The target is a DUF4325 domain-containing protein from Neisseriales, possibly a single domain of it.

Target sequence: MVTISVASKVKEAYTYENGRTVFNAINNEFEKGNDVELSFDGFTVIPSSFANGCFVVLLEKYGFDRIKQNLKIIHSTKQINQMIKSRLEFENVRINQM

Starting nanobody, numbered sequentially along the chain: QVQLVESGGGLVQAGGSLRLSCAASGFTYRNAVFWWYRQAPGKEREWVAAIDINDGDTWYADSVKGRFTISRDNAKNTVYLQMNSLKPEDTAVYYCNVRAFDDDGGIDYYWGQGTQVTVSA

Co-folded model of the target and the binder:
């Protein structure tokens, strides 16, 4: 289990590109076979563009079950948790209906 | 309107090579991930390769790793799949798909019509 701080990777968590930076950190550990704890300490909200670059792309690559088992969100907020959960669940349905 | 058109499919002997193209017209998105899927008769559709056009990151299904290479030409809005060391089990209809991320956080999905790849023993 490796802990990654979002604040250590990006100054802001707004854009798709910010999300890609955090995605790359998570993906690097997943490719090593490590589970990830992702800390949102220092952030209170994230918009959907960030979630798209970070979590939706991760869902597309690994699938929903792998993310649920191997990615844990810590030091977070209700808004952040709800954005991640709702975005992943909504997009998982759309991807599986393809 | 966005349209994806695949080309380059055909009949090839095992061990041979093919290069697929996916031409995207009407495509103005800054952020997107292009995917190649395939579907063999009687099987579910499965992805084989992907490329993020923002940073050029690529990933592959284990069954094609080392044999297939996905690439892009941003000037032509075209994504390619170079398929080498083809095997009969690679026989399928190959589809291009894009997950395009608009600036307001929406996600749009587009599919091509597919191109047949047949690999003979």
């Amino acid at each position: 289990m490796v802990t990654i701080s979002v604040a250590s990777k990006v100054k802001e968590a707004y854009t798709y590109e910010n999300g890609r930076t955090v995605f790359n950190a998570i993906n690097n550990e997943f490719e090593k076979g490590n589970d990830v704890e992702l800390s949102f300490d220092g952030f209170t909200v994230i918009p959907s563009s960030f979630a798209n670059g970070c979590f939706v792309v991760l869902l597309e690559k690994y699938g929903f079950d792998r993310i649920k088992q191997n990615l844990k969100i810590i030091h977070s907020t209700k808004q952040i948790n709800q954005m991640i959960k709702s975005r992943l669940e909504f997009e998982n349905v759309r991807i599986n209906q393809m | 309107q966005v349209q994806l058109v695949e080309s380059g499919g055909g009949l090839v002997q095992a061990g041979g090579s093919l290069r697929l193209s996916c031409a995207a017209s009407g495509f103005t998105y800054r952020n997107a991930v292009f995917w190649w899927y395939r579907q063999a008769p009687g099987k579910e559709r499965e992805w084989v390769a992907a490329i993020d056009i923002n940073d050029g990151d690529t990933w592959y299904a284990d069954s094609v790793k080392g044999r297939f290479t996905i690439s892009r030409d941003n000037a032509k809005n075209t994504v390619y799949l170079q398929m080498n060391s083809l095997k009969p089990e690679d026989t399928a209809v190959y589809y291009c798909n894009v997950r395009a991320f608009d600036d307001d956080g929406g996600i749009d999905y587009y599919w091509g019509q597919g191109t047949q790849v047949t690999v003979s023993a």

Every structure and outcome here is a computed prediction, and none is a laboratory measurement.

## Round 1: G105N

Gly105, in the binder's CDR3, hydrogen-bonds through its backbone to target Asn52. After G105N, predicted binding drops sharply, and the complex cannot be modelled reliably. The loop may need glycine's small size or its unusual backbone freedom.

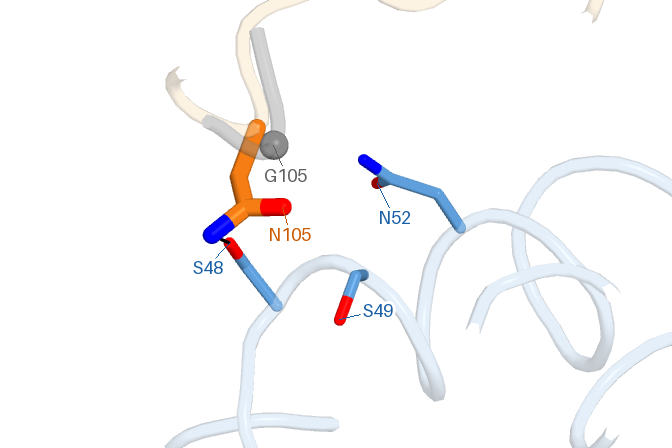
G105N near target Ser48, Ser49 and Asn52, with the old side chain in gray, the new one in orange and target residues in blue. The close-ups each come from a single predicted structure, whose polar contacts are dashed; the discussion ignores those that don't recur across predictions.

## Round 2: F101Y and I107K

Both mutations fall in CDR3. Phe101 rests against target Tyr16, Asn52, Val56 and Val57, while Ile107 touches Asn52, Val56 and Glu91. Predicted affinity falls far below that of the parent sequence, the best design so far, and no dependable arrangement emerges. A hydroxyl or a charge could be unwelcome beside the valines, but the effects cannot be separated.

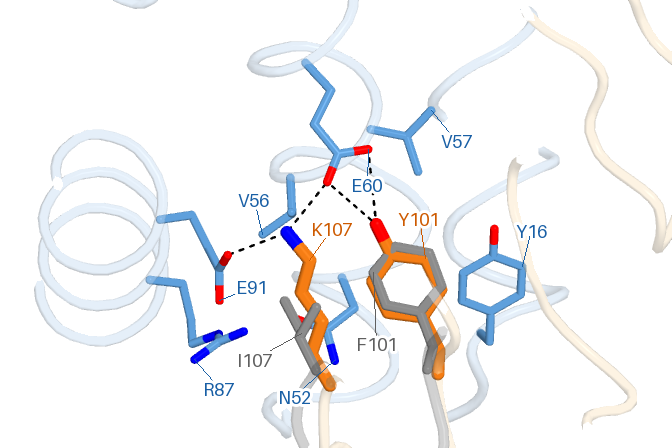
F101Y and I107K with target Tyr16, Asn52, Val56, Val57 and Glu91.

## Round 3: G105S

G105S adds a small polar side chain where the binder's backbone meets target Asn52. If tested, it should come out far behind the parent sequence. Its placement is uncertain, but since even serine is poorly tolerated, the position probably depends on having no side chain.

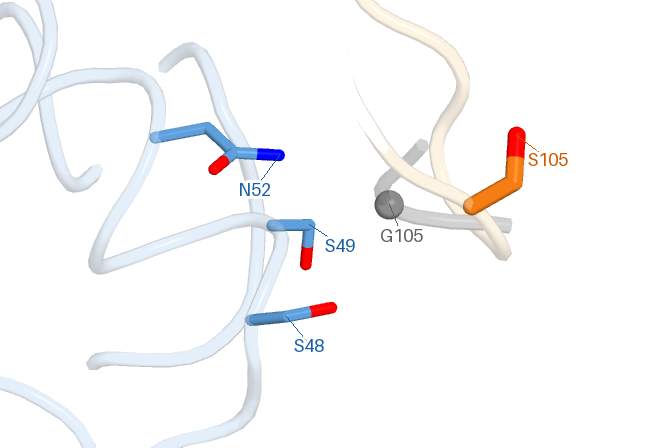
G105S beside target Ser48, Ser49 and Asn52.

## Round 4: R99M

Arg99 in CDR3 lies against target Glu60 and forms a salt bridge with it. Modelled binding after R99M is greatly reduced, with no trustworthy structure. Methionine is long and flexible too, but likely leaves the carboxylate without a good polar partner.

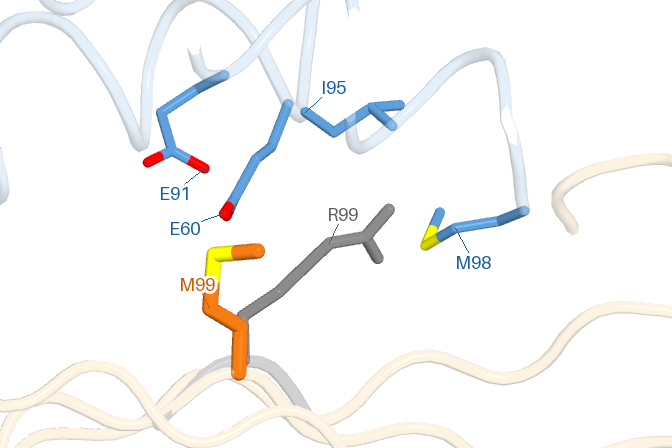
R99M overlaid on the parent's pose, near target Glu60, Glu91, Ile95 and Met98.

## Round 5: W59D

Trp59 in CDR2 covers target Val57 and Lys61. With W59D, predicted affinity decreases steeply and the binder's position becomes unclear. Aspartate could in principle pair with the lysine, but that presumably cannot repay the loss of a broad nonpolar ring.

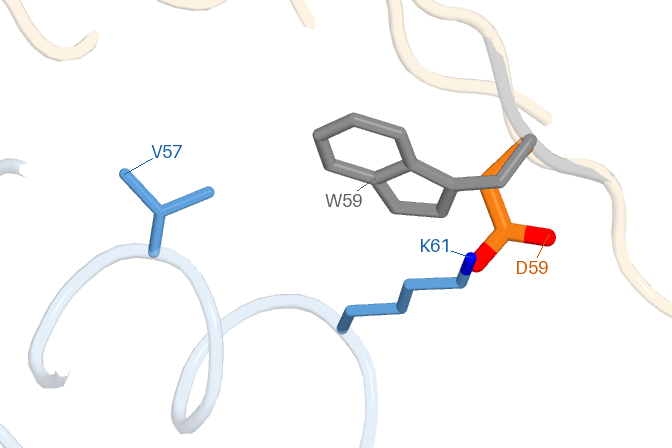
W59D overlaid on the parent's pose, with target Val57 and Lys61.

## Round 6: D57Y

The binder's Asp57, also in CDR2, makes a salt bridge with target Arg20. D57Y is expected to come out ahead, and it joins the parent sequence.

Tyr57 leans on target Phe23 and Asn27 and hydrogen-bonds to Asn27, Glu31 and Lys61. The salt bridge may be dispensable because the binder's Asp52 and Asp55 also pair with Arg20, while tyrosine reaches additional surface.

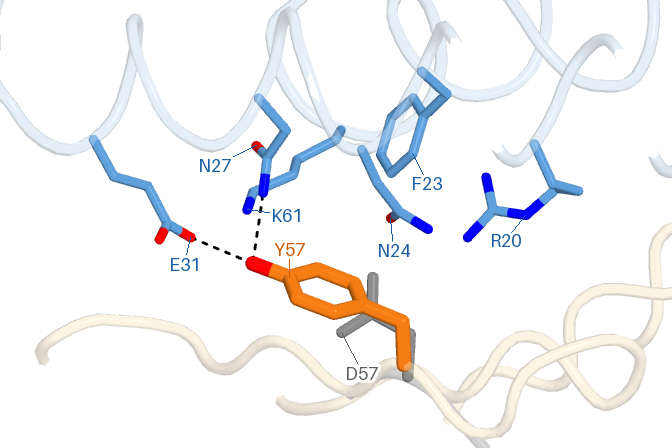
D57Y among target Arg20, Phe23, Asn27, Glu31 and Lys61.

## Round 7: R99T and I107V

In the current parent, Arg99 touches target Glu60 and Met98, and Ile107 touches Asn52, Val56 and Glu91. With both shortened, predicted binding improves, and the pair is carried forward.

Thr99 sits against Glu60 and hydrogen-bonds to it. Val107 stays on Glu91 and gains a backbone hydrogen bond with Arg94. Elsewhere, the binder's Trp35 and Trp47 now meet target Lys61, with Trp47 also bonding to its backbone, while Tyr57 loses its bonds to Glu31 and Lys61. Smaller side chains may let the binder settle differently, though neither mutation can take the credit alone.

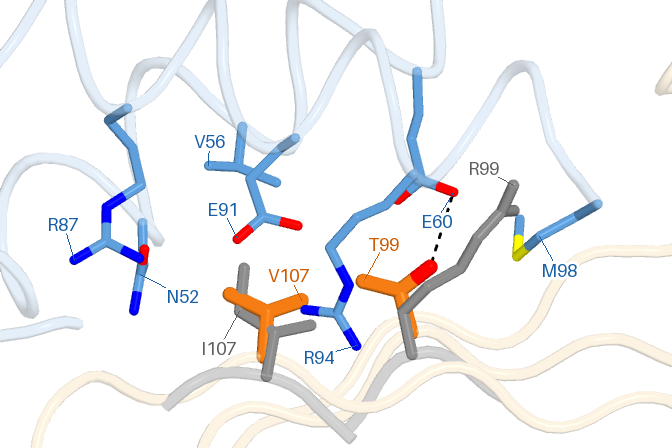
R99T and I107V with target Asn52, Val56, Glu60, Glu91, Arg94 and Met98.

## Round 8: V33I

Val33 in CDR1 touches target Val57, and V33I enlarges it by one carbon. Predicted affinity decreases, so valine stays. Ile33 touches the same residue, so the contacts do not explain the loss, though crowding is possible.

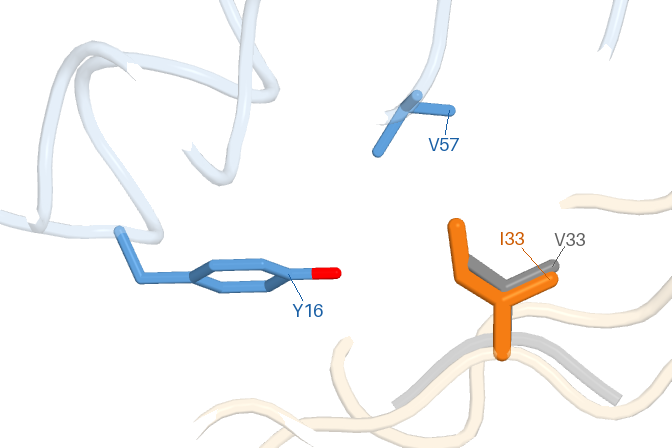
V33I next to target Tyr16 and Val57.

## Round 9: F101R

F101R puts a flexible cation in place of the ring nestled among target Tyr16, Asn52, Val56 and Val57. This variant should trail the parent sequence by a wide margin. No reliable complex is predicted, plausibly because a charge is costly to bury in a mostly nonpolar site.

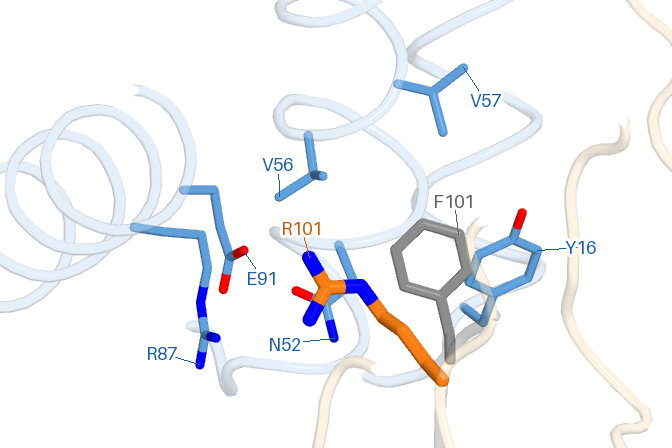
F101R overlaid on the parent's pose, among target Tyr16, Asn52, Val56 and Val57.

## Round 10: N31R and F101W

Asn31 in CDR1 touches target Tyr16, as does Phe101 from its site by the valines. After both are enlarged, modelled binding is much weaker and the docking is unresolved. Extra bulk around Tyr16 is a possible cause, but either mutation could be responsible.

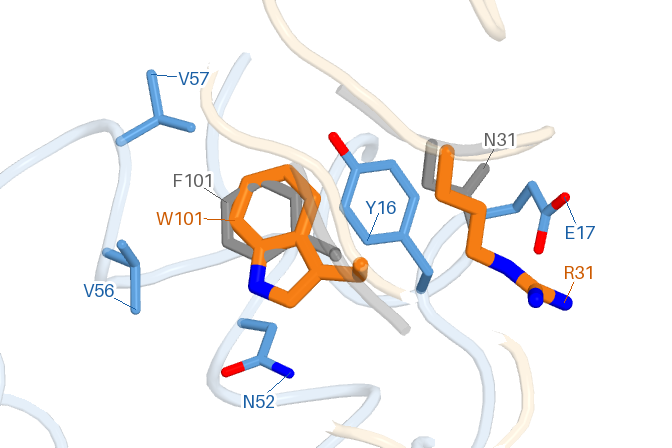
N31R and F101W with target Tyr16, Glu17, Asn52, Val56 and Val57.

## Round 11: Y57E

The binder's Tyr57 now rests on target Phe23 and Asn24 and hydrogen-bonds to Asn27. Y57E lowers predicted affinity drastically, leaving no convincing structure.

Losing the ring probably matters. Yet the starting design tolerated aspartate here, so negative charge alone is not the explanation. The longer glutamate may place that charge less well, perhaps toward target Glu31.

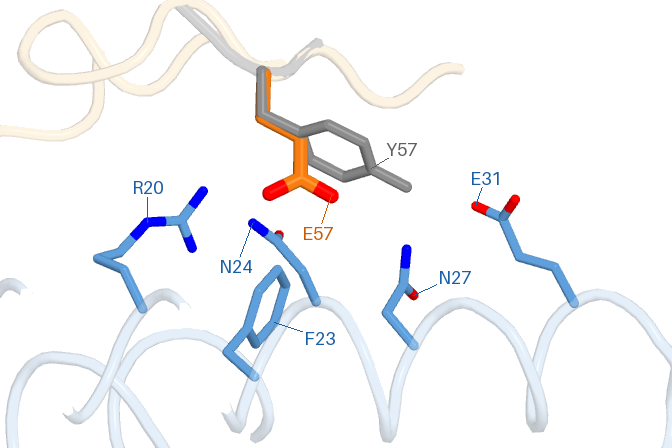
Y57E overlaid on the parent's pose, with target Arg20, Phe23, Asn24, Asn27 and Glu31.

## Round 12: F101L

F101L offers target Tyr16, Asn52, Val56 and Val57 a branched nonpolar side chain in place of the ring. It is expected to land far behind the parent sequence, and its binding geometry is uncertain. Being hydrophobic is apparently not enough, and phenylalanine's size and flat shape seem to matter.

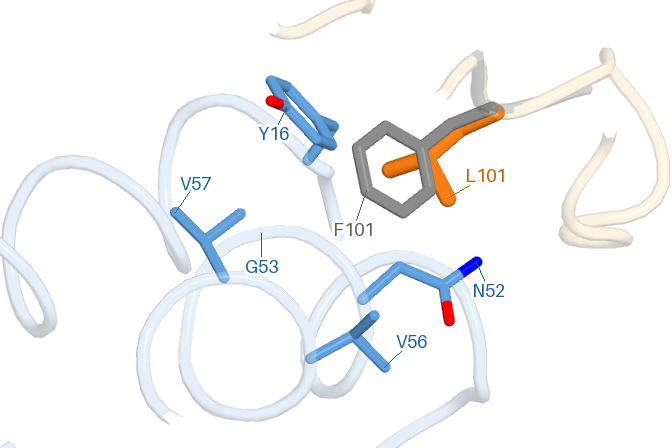
F101L overlaid on the parent's pose, near target Tyr16, Asn52, Val56 and Val57.

## Round 13: Y109H

Tyr109 in CDR3 hydrogen-bonds to target Glu91 and lies along Arg94, Ile95 and Met98. Predicted binding after Y109H is about unchanged, and the parent keeps tyrosine. His109 loses Ile95 but retains the rest, suggesting that a smaller polar ring can do much the same job.

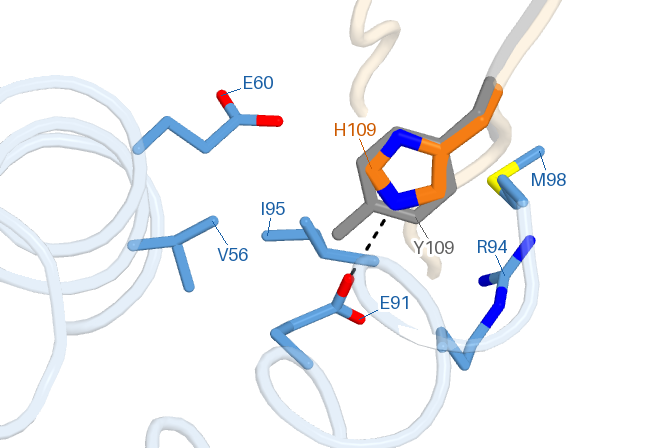
Y109H with target Glu91, Arg94, Ile95 and Met98.

## Round 14: W35V and Y109M

Trp35 in CDR1 lies over target Glu60 and Lys61, while Tyr109 bonds to Glu91 and touches Arg94, Ile95 and Met98. Replacing both cuts predicted affinity severely, and no clear complex forms in the model. Valine covers less surface and methionine has no side-chain hydrogen-bond donor, so either or both could be at fault.

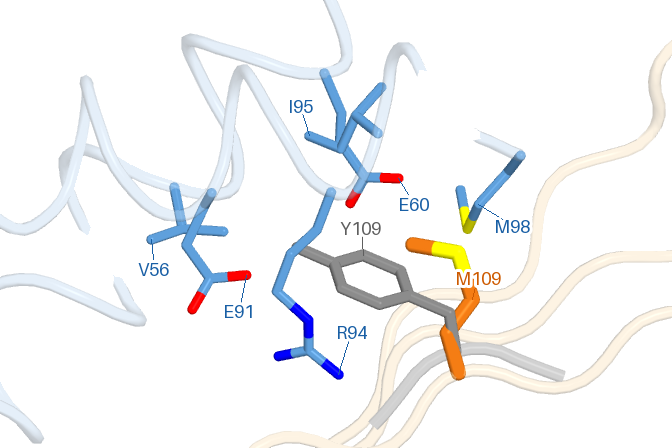
Y109M overlaid on the parent's pose, near target Glu60, Glu91, Arg94, Ile95 and Met98.

## Round 15: Y109N

Y109N puts a short amide where tyrosine reaches target Glu91, Arg94, Ile95 and Met98. If tested, it should fall well short of the parent sequence, a large loss that comes without a reliable structure. Asparagine can donate hydrogen bonds, but probably lacks the reach and surface of tyrosine or histidine.

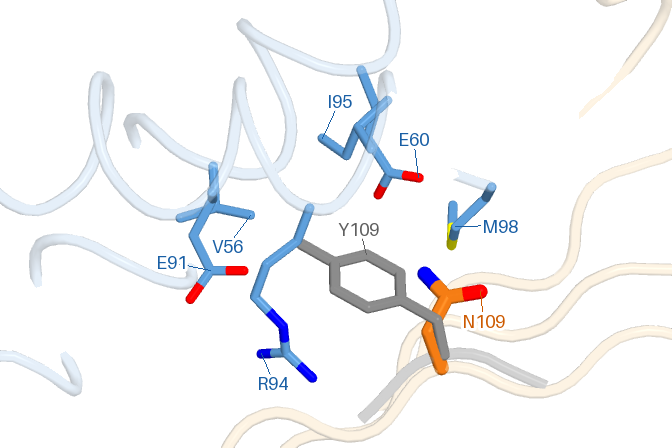
Y109N overlaid on the parent's pose, with target Glu91, Arg94, Ile95 and Met98.

## Round 16: F101E

F101E swaps the ring against target Tyr16, Asn52, Val56 and Val57 for a carboxylate. Predicted binding is heavily reduced, and the binder cannot be placed with confidence. As with arginine, the likely costs are a buried charge and the loss of a well-fitting ring.

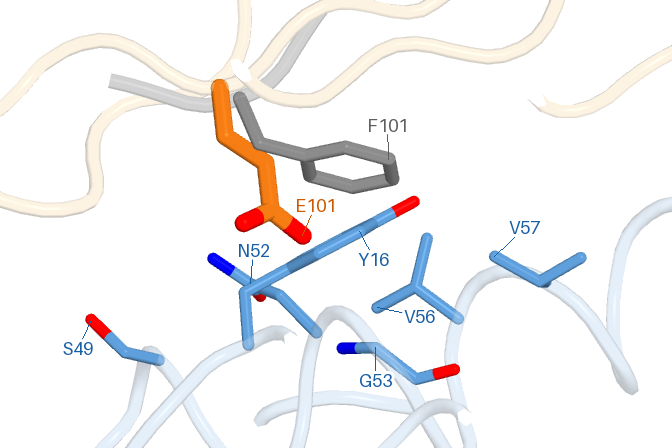
F101E overlaid on the parent's pose, among target Tyr16, Asn52, Val56 and Val57.

## Round 17: Y109R

Y109R brings a long, positive side chain to tyrosine's spot by target Glu91, Arg94, Ile95 and Met98. Predicted affinity increases, and the mutation enters the parent sequence.

Arg109 forms salt bridges with both Glu60 and Glu91 while still touching Ile95 and Met98. These gains apparently outweigh the nearby positive charge of target Arg94 and the loss of contact between binder Asn54 and target Glu17.

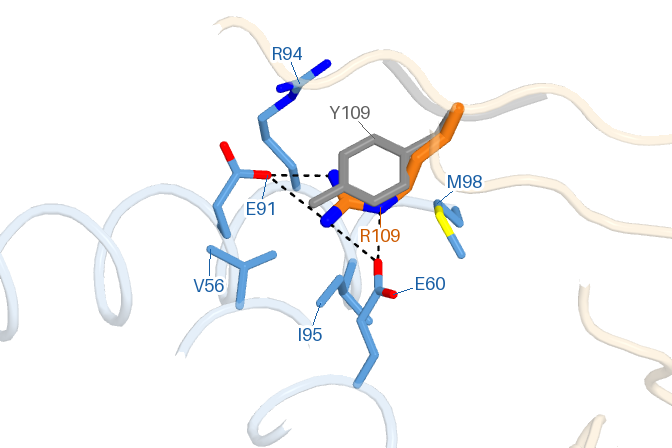
Y109R with target Glu60, Glu91, Arg94, Ile95 and Met98.

## Round 18: T99R

Thr99 touches and hydrogen-bonds to target Glu60, and T99R restores the starting residue. It is expected to come out far behind the parent sequence, so threonine stays.

Arg99 touches Glu60 but does not recover its original salt bridge. Binder Trp47 also loses its hold on target Lys61, and Tyr57 its bond to Asn28. With Arg109 already paired to Glu60, another arginine may bring mostly crowding and repulsion.

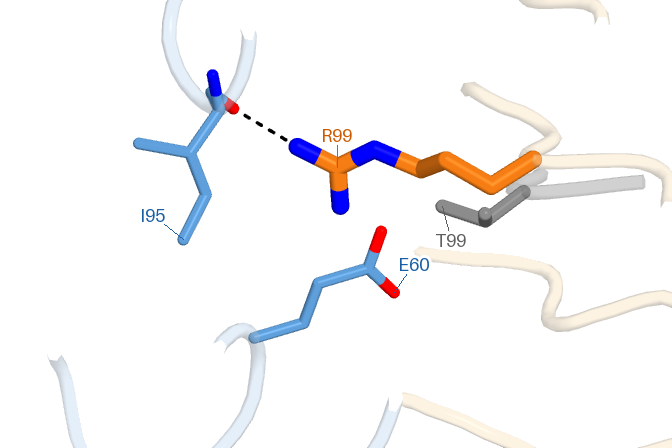
T99R beside target Glu60 and Ile95.

## The resulting design

The best design carries D57Y, R99T, I107V and Y109R. It is predicted to bind far better than the starting nanobody, with a confidently modelled interface.

Final sequence: QVQLVESGGGLVQAGGSLRLSCAASGFTYRNAVFWWYRQAPGKEREWVAAIDINDGYTWYADSVKGRFTISRDNAKNTVYLQMNSLKPEDTAVYYCNVTAFDDDGGVDRYWGQGTQVTVSA

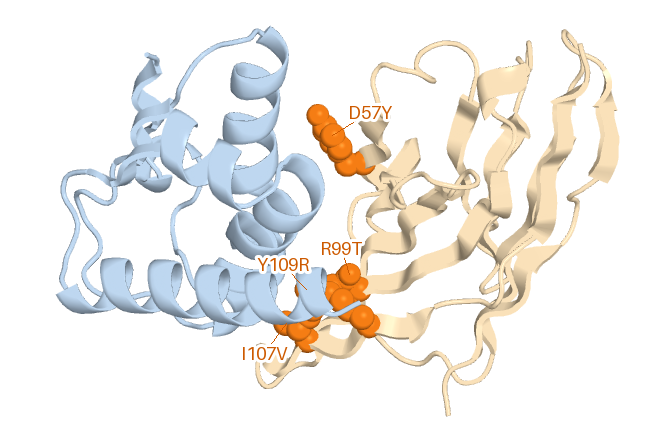
The whole final complex, with the target in pale blue, the binder in pale orange and the side chains that differ from the start as orange spheres.

## What this target wants

The predictions favor phenylalanine at binder position 101, against target Tyr16, Asn52, Val56 and Val57, and glycine at 105, whose backbone bonds to Asn52 and Arg87. Charges or leucine at 101, and even a small side chain at 105, are best avoided.

Around target Glu60 and Glu91, they favor a long cation at binder position 109, with threonine at 99 and valine at 107. Tyrosine or histidine is a workable alternative at 109. Avoid asparagine there, methionine at 99, or arginine at both 99 and 109.

Elsewhere, the models favor tyrosine at binder position 57, near target Asn24, Asn27 and Asn28, and tryptophan at 59, over Phe23, Val57 and Lys61. Glutamate at 57, aspartate at 59 and isoleucine at 33 all weaken predicted binding. The binder's Asp52 and Asp55 pair with target Arg20, and Trp35 and Trp47 cover Lys61, though none of these is tested alone.